# Substitutions at an antibody Fv interface with a Bacillota lyase/dioxygenase

The target is a lyase/dioxygenase from Bacillota: MIINKIGKVTIYVKDQEDAKDFWLNKVGFVLKFEQPMGPDFSWIEVGPSEDEFTTLVLYSREAMEQHDPSKIAHPSILFSTSDIESAYEKLKQNGVEVGEMLRMPFGNMFSFKDQDGNDYILREDK

Starting Fv, numbered sequentially along each chain: VH: QVQLQQSGPRLVRPSQTLSLTCAISGDSISTTASQWSWIRQSPSRGLEWLGRTVFILYILNDYAVSVKSRITVNPDTSRNQFTLQLNSVTPEDTALYYCARLPRPRKAPTGLYFAYWGQGTLVTVSS VL: QSALTQPASVSGSPGQSITISCTGTSSNIGYKNRVNWYQQHPDKAPKVLLYEVSKRASGVSSRFSGSKSGNTASLTISGLQAEDQADYHCSSFASIDLFVFGGGTKLTVL

Predicted starting complex, target first:
């Protein structure tokens, strides 16, 4: 076996505290890990639950621009939920920009945007 | 418990390279976001942070402006240690050298302070 | 020259309170909660007492307290004891040199 797990997925954010607020308070993720590394710069990992192995790294875009700006890109992420109607309403209630619900035979889905305008897809797995 | 054990020569001639090693026990040097630093202390300058190495998306190295042109801090994951190399030393580099580490990274944020220190190595730079 | 300014020495008698000052700039001491204090006994490495201005590290007595006003931070030691005789270093962090230290203050307990 060459690869055992997807460990971490990096999101490059304009402001790390704004990103924490979005994922923790608006999406309902939990803080997995946070270590300050300097003035206004921390290593931050969030995820949907304590038990979920894979984390999102909320990395300072400015810090990566100083190191290697060619690595700044937004990953295409499809998230899963067991109750997409509830998720849709909760995200709307919390002020998250959501797209139109697409009703498909293999699962209903919609897009949403984070605090920086990056897009994600949420789908109900059936 | 995390422990830092230093080694290296105590006498270095001017213009040569000062090399020190910090061996780590009780934790892995490659623990994500762990920060490993060199700090020196002299009567004239007090405590002076020299540089760090950090394992994140890449190996991040930061160095103090005063030594940036002469310093390298290298991790060695196979030996669980990290080294200081300071090139072109002068008598002004005579100091007590420490390796040091921030608190163990954890779920809740911790402060930026040096929680773990090596025993110190007095390095004299003279002819 | 140290980046942060501390008095070279202070003294006090057992039971008294003493205060050690640490002066920096608006980019370090004067910005957010960027102040740490270390205690160093002879022939020992520094040991953190306070971080983020006033938070005590694990196992540190409540006799140690910290504050700041503008660009000056203060360490106060109340109920002075003989074992408090040591060097005390303030520290901060800034964008240019990530960590900066004061020159140290020798505390003598009379």
């Amino acid at each position: 076996m060459i690869i055992n797990k997807i460990g971490k997925v990096t999101i490059y954010v304009k402001d790390q505290e704004d990103a924490k607020d979005f994922w923790l308070n608006k999406v309902g993720f939990v803080l997995k890990f946070e270590q300050p590394m300097g003035p206004d710069f921390s290593w931050i990992e969030v995820g949907p639950s304590e038990d979920e192995f894979t984390t999102l790294v909320l990395y300072s875009r400015e810090a990566m621009e100083q190191h290697d700006p060619s690595k700044i890109a937004h990953p295409s992420i499809l998230f899963s939920t067991s109750d997409i109607e509830s998720a849709y309403e909760k995200l709307k209630q919390n002020g998250v920009e959501v797209g139109e619900m697409l009703r498909m035979p293999f699962g209903n889905m919609f897009s949403f945007k984070d605090q920086d305008g990056n897009d994600y897809i949420l789908r109900e797995d059936k | 418990q995390v422990q830092l054990q230093q080694s290296g020569p105590r006498l270095v001639r001017p213009s040569q390279t000062l090399s020190l090693t910090c061996a780590i026990s009780g934790d892995s040097i490659s623990t994500t976001a762990s920060q490993w630093s060199w700090i020196r202390q002299s009567p004239s300058r007090g405590l002076e942070w020299l540089g760090r190495t950090v394992f994140i998306l890449y190996i991040l190295n930061d160095y103090a402006v005063s030594v940036k042109s002469r310093i390298t801090v290298n991790p060695d994951t196979s030996r669980n240690q990290f080294t200081l190399q300071l090139n072109s030393v002068t008598p002004e580099d005579t100091a007590l050298y420490y390796c040091a580490r921030l608190p163990r990274p954890r779920k809740a944020p911790t402060g930026l302070y040096f929680a773990y220190w090596g025993q110190g190595t007095l390095v004299t730079v003279s002819s | 020259q140290s980046a942060l300014t501390q008095p070279a020495s202070v003294s006090g008698s057992p039971g008294q309170s003493i205060t050690i000052s640490c002066t920096g700039t608006s980019s370090n001491i004067g910005y957010k909660n960027r102040v740490n204090w270390y205690q160093q006994h002879p022939d020992k490495a520094p040991k953190v007492l306070l971080y983020e201005v006033s938070k005590r590290a694990s196992g540190v007595s409540s006799r140690f307290s910290g504050s700041k006003s503008g660009n000056t931070a203060s360490l106060t030691i109340s109920g002075l004891q003989a074992e408090d005789q040591a060097d005390y270093h303030c520290s901060s962090f800034a964008s240019i040199d990530l960590f900066v230290f004061g020159g140290g203050t020798k505390l003598t307990v009379l």

All structures and binding effects are computed estimates, and none has been tested experimentally.

## CDR-H2 and CDR-H3

In round 1, heavy isoleucine 56 to histidine is predicted to diminish binding. Histidine still rests against target Met37, Trp43 and Tyr59 and adds a hydrogen bond to Tyr59, but heavy Tyr58 loses its own bond to that residue. This largely hydrophobic patch may prefer a nonpolar partner. The starting design remains the reference, the best design so far.

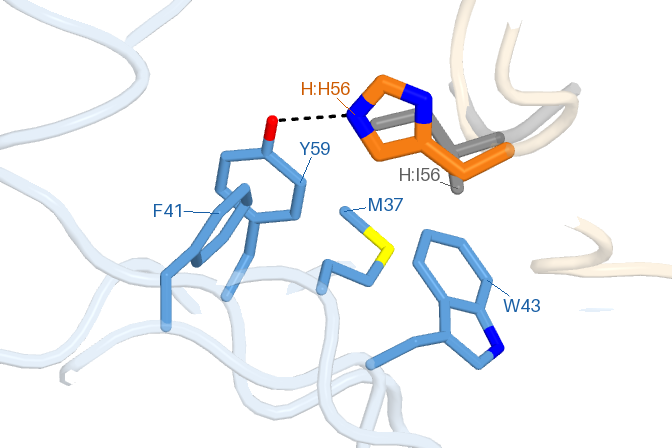
Heavy isoleucine 56 (gray) to histidine (orange), with target Met37, Phe41, Trp43 and Tyr59 (blue). Dashes in these pictures mark polar contacts in a single prediction; a bond that most other predictions lack is treated as absent in the text.

Round 2, heavy threonine 110 to serine, leaves predicted binding about the same and is not kept. Both residues hydrogen-bond to target Gln35, suggesting that threonine's methyl group adds little.

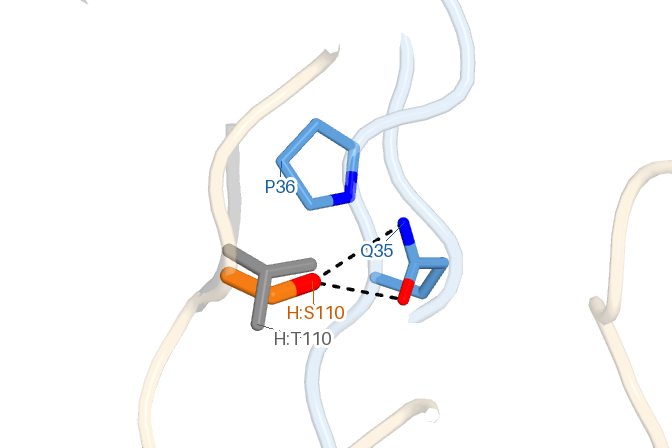
Heavy threonine 110 to serine, with target Gln35 and Pro36.

## The light-chain edge

Light serine 95 to valine, in round 3, has no appreciable modelled effect. Either residue only grazes target Pro39, and contacts gained and lost nearby may cancel out.

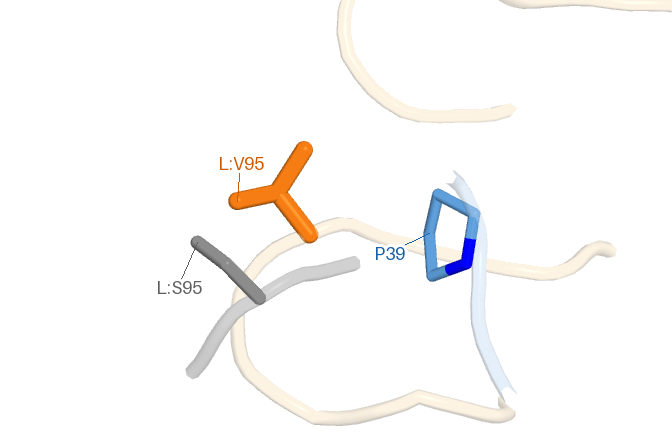
Light serine 95 to valine, beside target Pro39.

With light leucine 98 to tryptophan in round 4, the modelled interface deteriorates. Leucine only skims target Met37 through Pro39, whereas tryptophan settles against Gly38 and Pro39. Heavy Val54 gains contact with target Met37 as heavy Leu112 loses it. These contacts do not readily explain the decline.

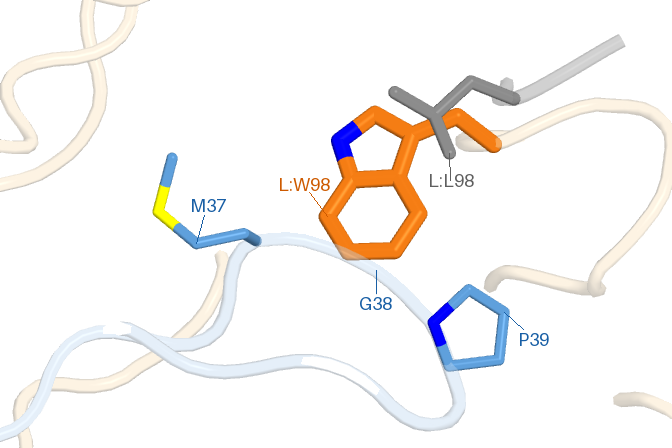
Light leucine 98 to tryptophan, with target Met37, Gly38 and Pro39.

Round 5 changes light serine 95 to threonine, and expected binding is essentially unchanged. Threonine meets target Pro39 more fully, but heavy Gln35 and Leu112 lose hold of target Met37, possibly offsetting the gain. The starting design is still the reference.

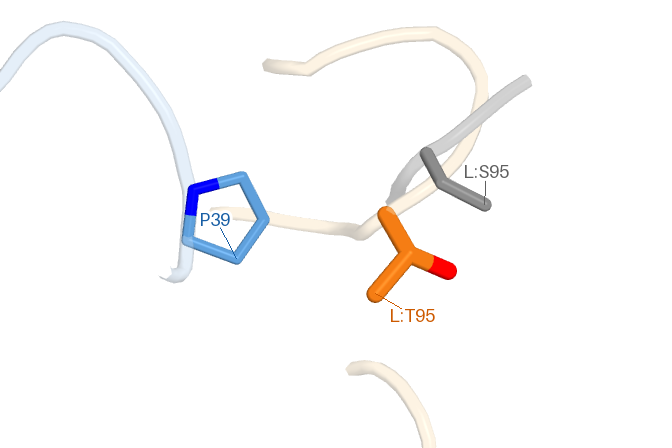
Light serine 95 to threonine, beside target Pro39.

## Heavy-chain loops along the target strands

In round 6, heavy proline 105 to arginine is predicted to boost binding and enters the reference. Proline lies against target Phe33 and Gln35, which arginine hardly reaches. However, the heavy Pro103 backbone now hydrogen-bonds to target Gln35, and heavy Arg104 meets target Phe33. Removing proline's backbone constraint may let these neighbours settle against the strand.

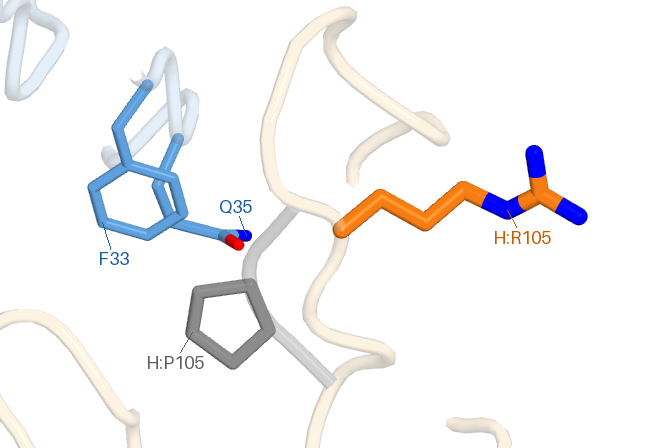
Heavy proline 105 to arginine, with target Phe33 and Gln35.

Heavy threonine 32 to serine, in round 7, is expected to give a weaker binder and is dropped. Packing against target Trp43 fades to a marginal contact, and CDR-H3 trades some backbone hydrogen bonds for others. With these neighbouring residues, threonine's methyl group may help maintain contact with the ring.

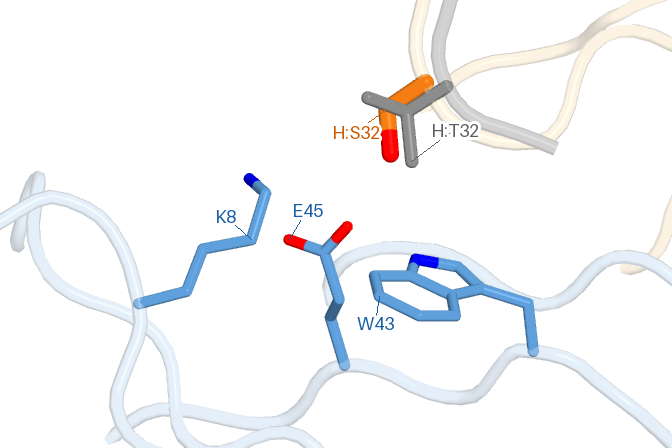
Heavy threonine 32 to serine, with target Lys8, Trp43 and Glu45.

Round 8 combines four heavy substitutions: isoleucine 59 to tryptophan, leucine 60 to lysine, alanine 108 to proline and threonine 110 to asparagine. The modelled interface improves, and all four are carried forward.

Heavy Pro108 rests on target Leu31, whereas alanine only brushed Glu34. Heavy Thr110 had no stable contact in the outgoing reference, but asparagine lies against target Gln35 and hydrogen-bonds to the Glu34 backbone, a natural partner for its amide. Heavy Trp59 and Lys60 make no lasting contact. The CDR-H3 pair is thus a plausible source of the gain, although no substitution is isolated.

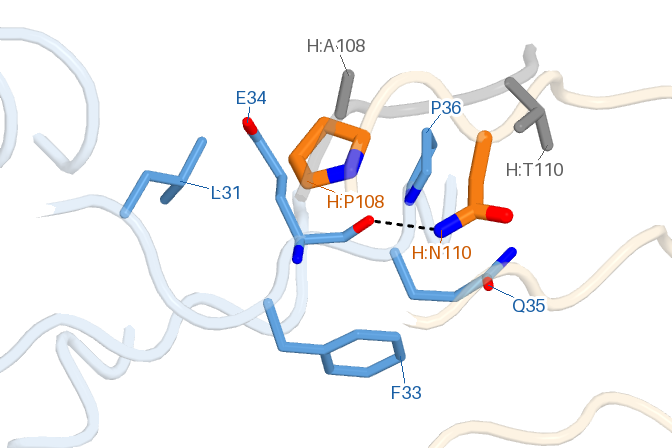
Heavy alanine 108 to proline and threonine 110 to asparagine, with target Leu31, Glu34 and Gln35.

Predicted binding holds level in round 9 with heavy arginine 104 to threonine, so the reference stands. Threonine retains the contact with target Phe33 and adds packing and a hydrogen bond to Gln35. Why these additions bring no benefit is unclear.

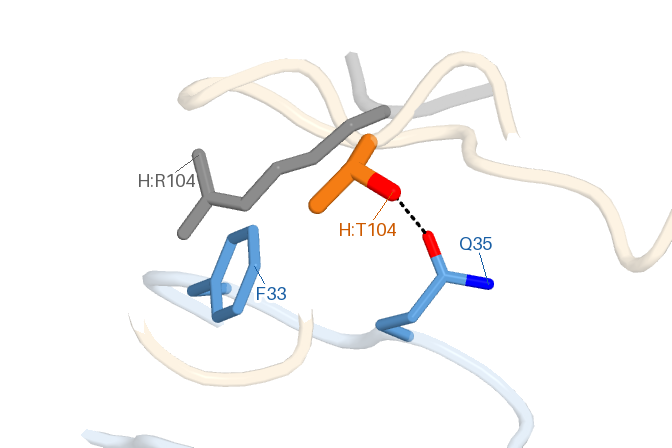
Heavy arginine 104 to threonine, with target Phe33 and Gln35.

## The aromatic patch and its surroundings

Round 10 changes heavy leucine 57 to isoleucine, tyrosine 58 to lysine, arginine 105 to lysine and proline 108 to isoleucine. The set is predicted to diminish binding and is discarded. Heavy residue 57 leaves target Trp43 and Tyr59, heavy residue 58 leaves target Met64 and His67, and heavy residue 108 only skims target Leu31. Lost packing is a likely cause, though the individual effects cannot be separated.

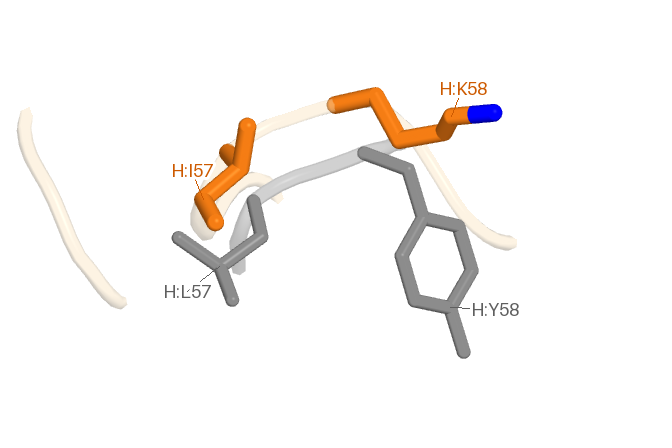
Heavy leucine 57 to isoleucine and tyrosine 58 to lysine, with the old binder overlaid on the new pose and no target residue near enough to draw.

Round 11 joins heavy arginine 52 to serine, leucine 57 to valine and arginine 105 to threonine with light lysine 32 to tyrosine. This design is expected to be a far weaker binder and is not kept. It cannot be placed reliably on the target, so its contacts are unknown. In the reference, heavy Arg52 hydrogen-bonds to the target Met37 backbone, heavy Leu57 lies against target Trp43 and Tyr59, and light Lys32 forms a salt bridge with target Asp40. Shorter or uncharged replacements may forfeit these together.

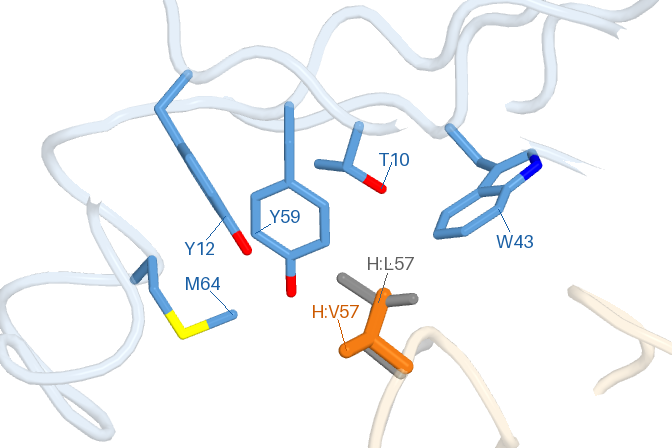
Heavy leucine 57 to valine, with target Trp43, Tyr59 and Met64.

In round 12, heavy threonine 32 to serine and arginine 104 to glycine accompany light tyrosine 31 to lysine and serine 54 to asparagine. The result is expected to be a stronger binder and becomes the reference.

Heavy residue 104 exchanges packing against target Phe33 for a backbone hydrogen bond to Gln35. Heavy Gly111 also bonds to target Gln35, and heavy Leu102 reaches target Gln35 and Met37, perhaps because glycine lets the loop fit more closely. Neither new light residue engages the target steadily. Heavy Ser32, unfavorable alone in round 7, here keeps the contact with target Trp43, so its cost may depend on context or be outweighed. No single substitution can be credited.

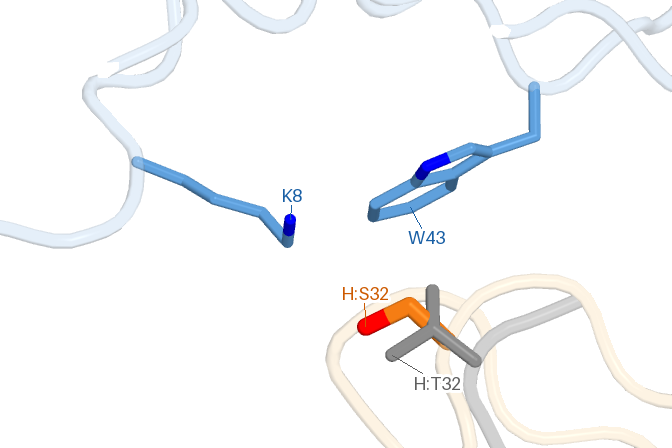
Heavy threonine 32 to serine, with target Lys8 and Trp43.

## Heavy-chain contacts around target Gln35 and Trp43

Round 13 changes heavy alanine 33 to tyrosine, serine 34 to aspartate, glycine 104 to glutamine and leucine 112 to aspartate. The modelled interface deteriorates sharply, and the set is dropped. No dependable binding geometry emerges. In the reference, heavy Ala33 sits against target Phe33, Met37 and Trp43, where tyrosine may not fit. Heavy Leu112 covers target Pro36 through Gly38, a nonpolar stretch probably ill suited to aspartate.

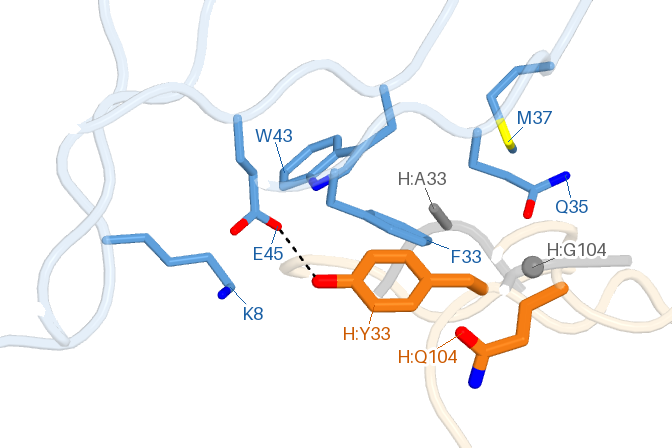
Heavy alanine 33 to tyrosine and glycine 104 to glutamine, with target Phe33, Gln35, Met37 and Trp43.

Heavy proline 103 to alanine, in round 14, is predicted to diminish binding, so proline stays. Both residues only graze target Gln35, but heavy Leu102 loses its packing against target Gln35 and Met37, and heavy Gly104 loses its backbone hydrogen bond. Proline's rigidity may hold both neighbours in position.

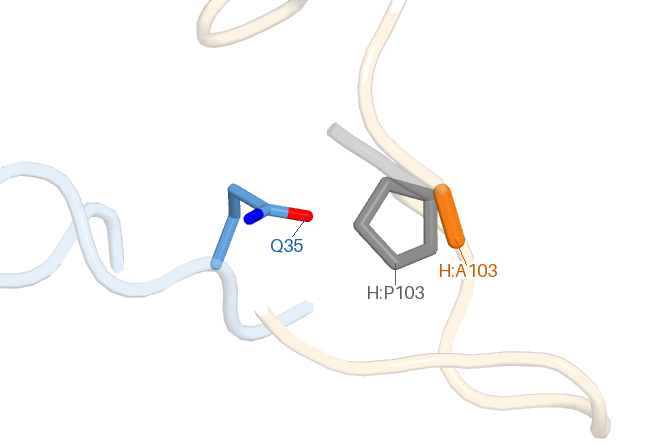
Heavy proline 103 to alanine, beside target Gln35.

Round 15 combines heavy serine 32 to isoleucine, isoleucine 56 to valine, tyrosine 58 to threonine and asparagine 110 to tyrosine. A much weaker binder is expected, and the reference is retained. The first three positions keep their partners. Heavy Tyr110 engages target Glu34 but lacks asparagine's bond to its backbone and the contact with Gln35, while heavy Leu102 again disengages. These losses may contribute, but do not clearly account for so large a decline.

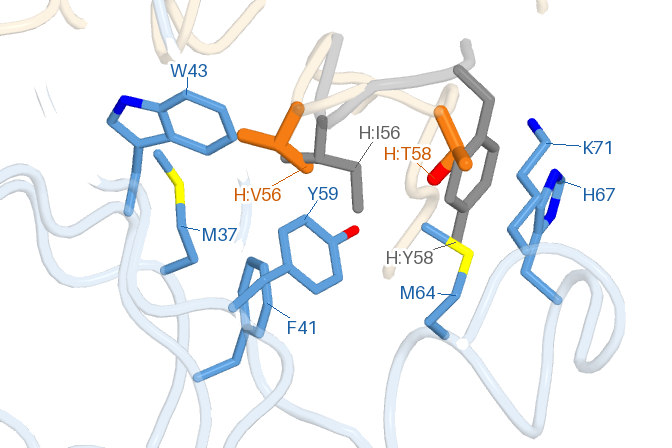
Heavy isoleucine 56 to valine and tyrosine 58 to threonine, with target Phe41, Trp43, Tyr59, Met64 and His67.

In round 16, heavy arginine 106 to isoleucine is predicted to diminish binding greatly and is not adopted. Arginine only brushes target Lys32 and Phe33, while isoleucine rests on Glu34. Meanwhile, heavy Leu102, Gly104 and Pro108 lose contacts with target Met37, Gln35 and Leu31, respectively. The β-branched side chain may shift the whole loop.

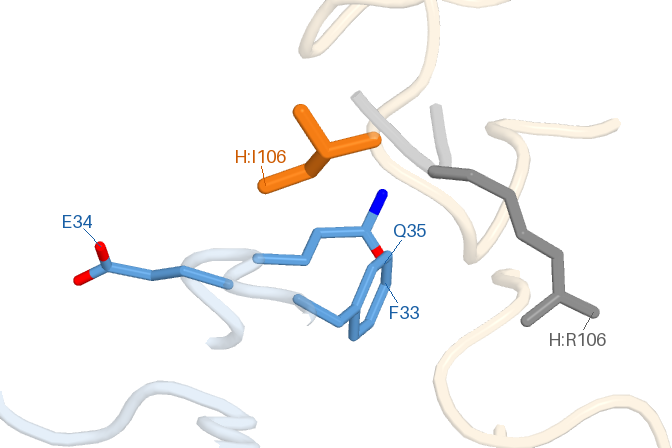
Heavy arginine 106 to isoleucine, with target Phe33, Glu34 and Gln35.

## The whole interface

The best design is that of round 12, which also carries the substitutions of rounds 6 and 8. Its interface is modelled with confidence, and it is expected to be a far stronger binder than the starting Fv.

Final sequence: VH: QVQLQQSGPRLVRPSQTLSLTCAISGDSISTSASQWSWIRQSPSRGLEWLGRTVFILYWKNDYAVSVKSRITVNPDTSRNQFTLQLNSVTPEDTALYYCARLPGRRKPPNGLYFAYWGQGTLVTVSS VL: QSALTQPASVSGSPGQSITISCTGTSSNIGKKNRVNWYQQHPDKAPKVLLYEVNKRASGVSSRFSGSKSGNTASLTISGLQAEDQADYHCSSFASIDLFVFGGGTKLTVL

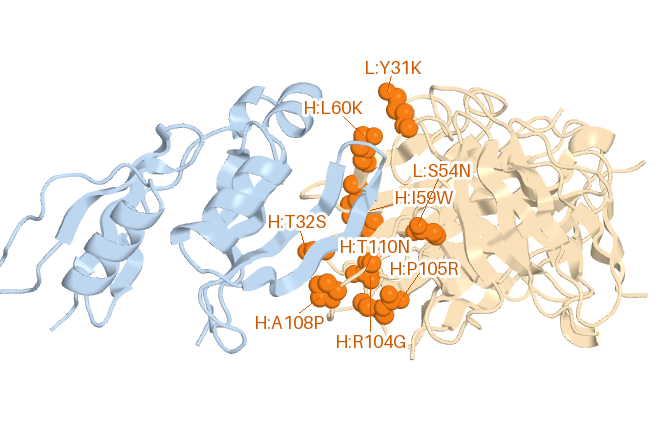
The final complex, with the target pale blue, the binder pale orange and side chains that differ from the start as orange spheres.

The predictions favor an interface carried by the heavy chain. Small heavy residues 32 and 33 sit against target Trp43, while aliphatic heavy Ile56 and Leu57 and aromatic heavy Tyr58 cover target Phe41, Trp43, Tyr59, Met64 and His67. Heavy Arg52 donates a hydrogen bond to the target Met37 backbone, and nonpolar heavy Leu102 and Leu112 lie against the same residue.

Along target Leu31 to Gln35, loop shape appears to matter as much as direct contact. The favored CDR-H3 has Pro103, Gly104, Arg105, Arg106, Pro108 and Asn110, with hydrogen bonds to target Gln35 and the Glu34 backbone. At the edge, light Phe93 and Leu98 cover target Pro39, and enlarging light residue 95 brings no predicted gain.

The predictions disfavor histidine at heavy 56, alanine at heavy 103, tryptophan at light 98 and especially isoleucine at heavy 106. Less certainly, because the evidence comes from combined substitutions, they also argue against bulk at heavy 33 or 110, charge at heavy 58 or 112, and shortening heavy Arg52 or Leu57.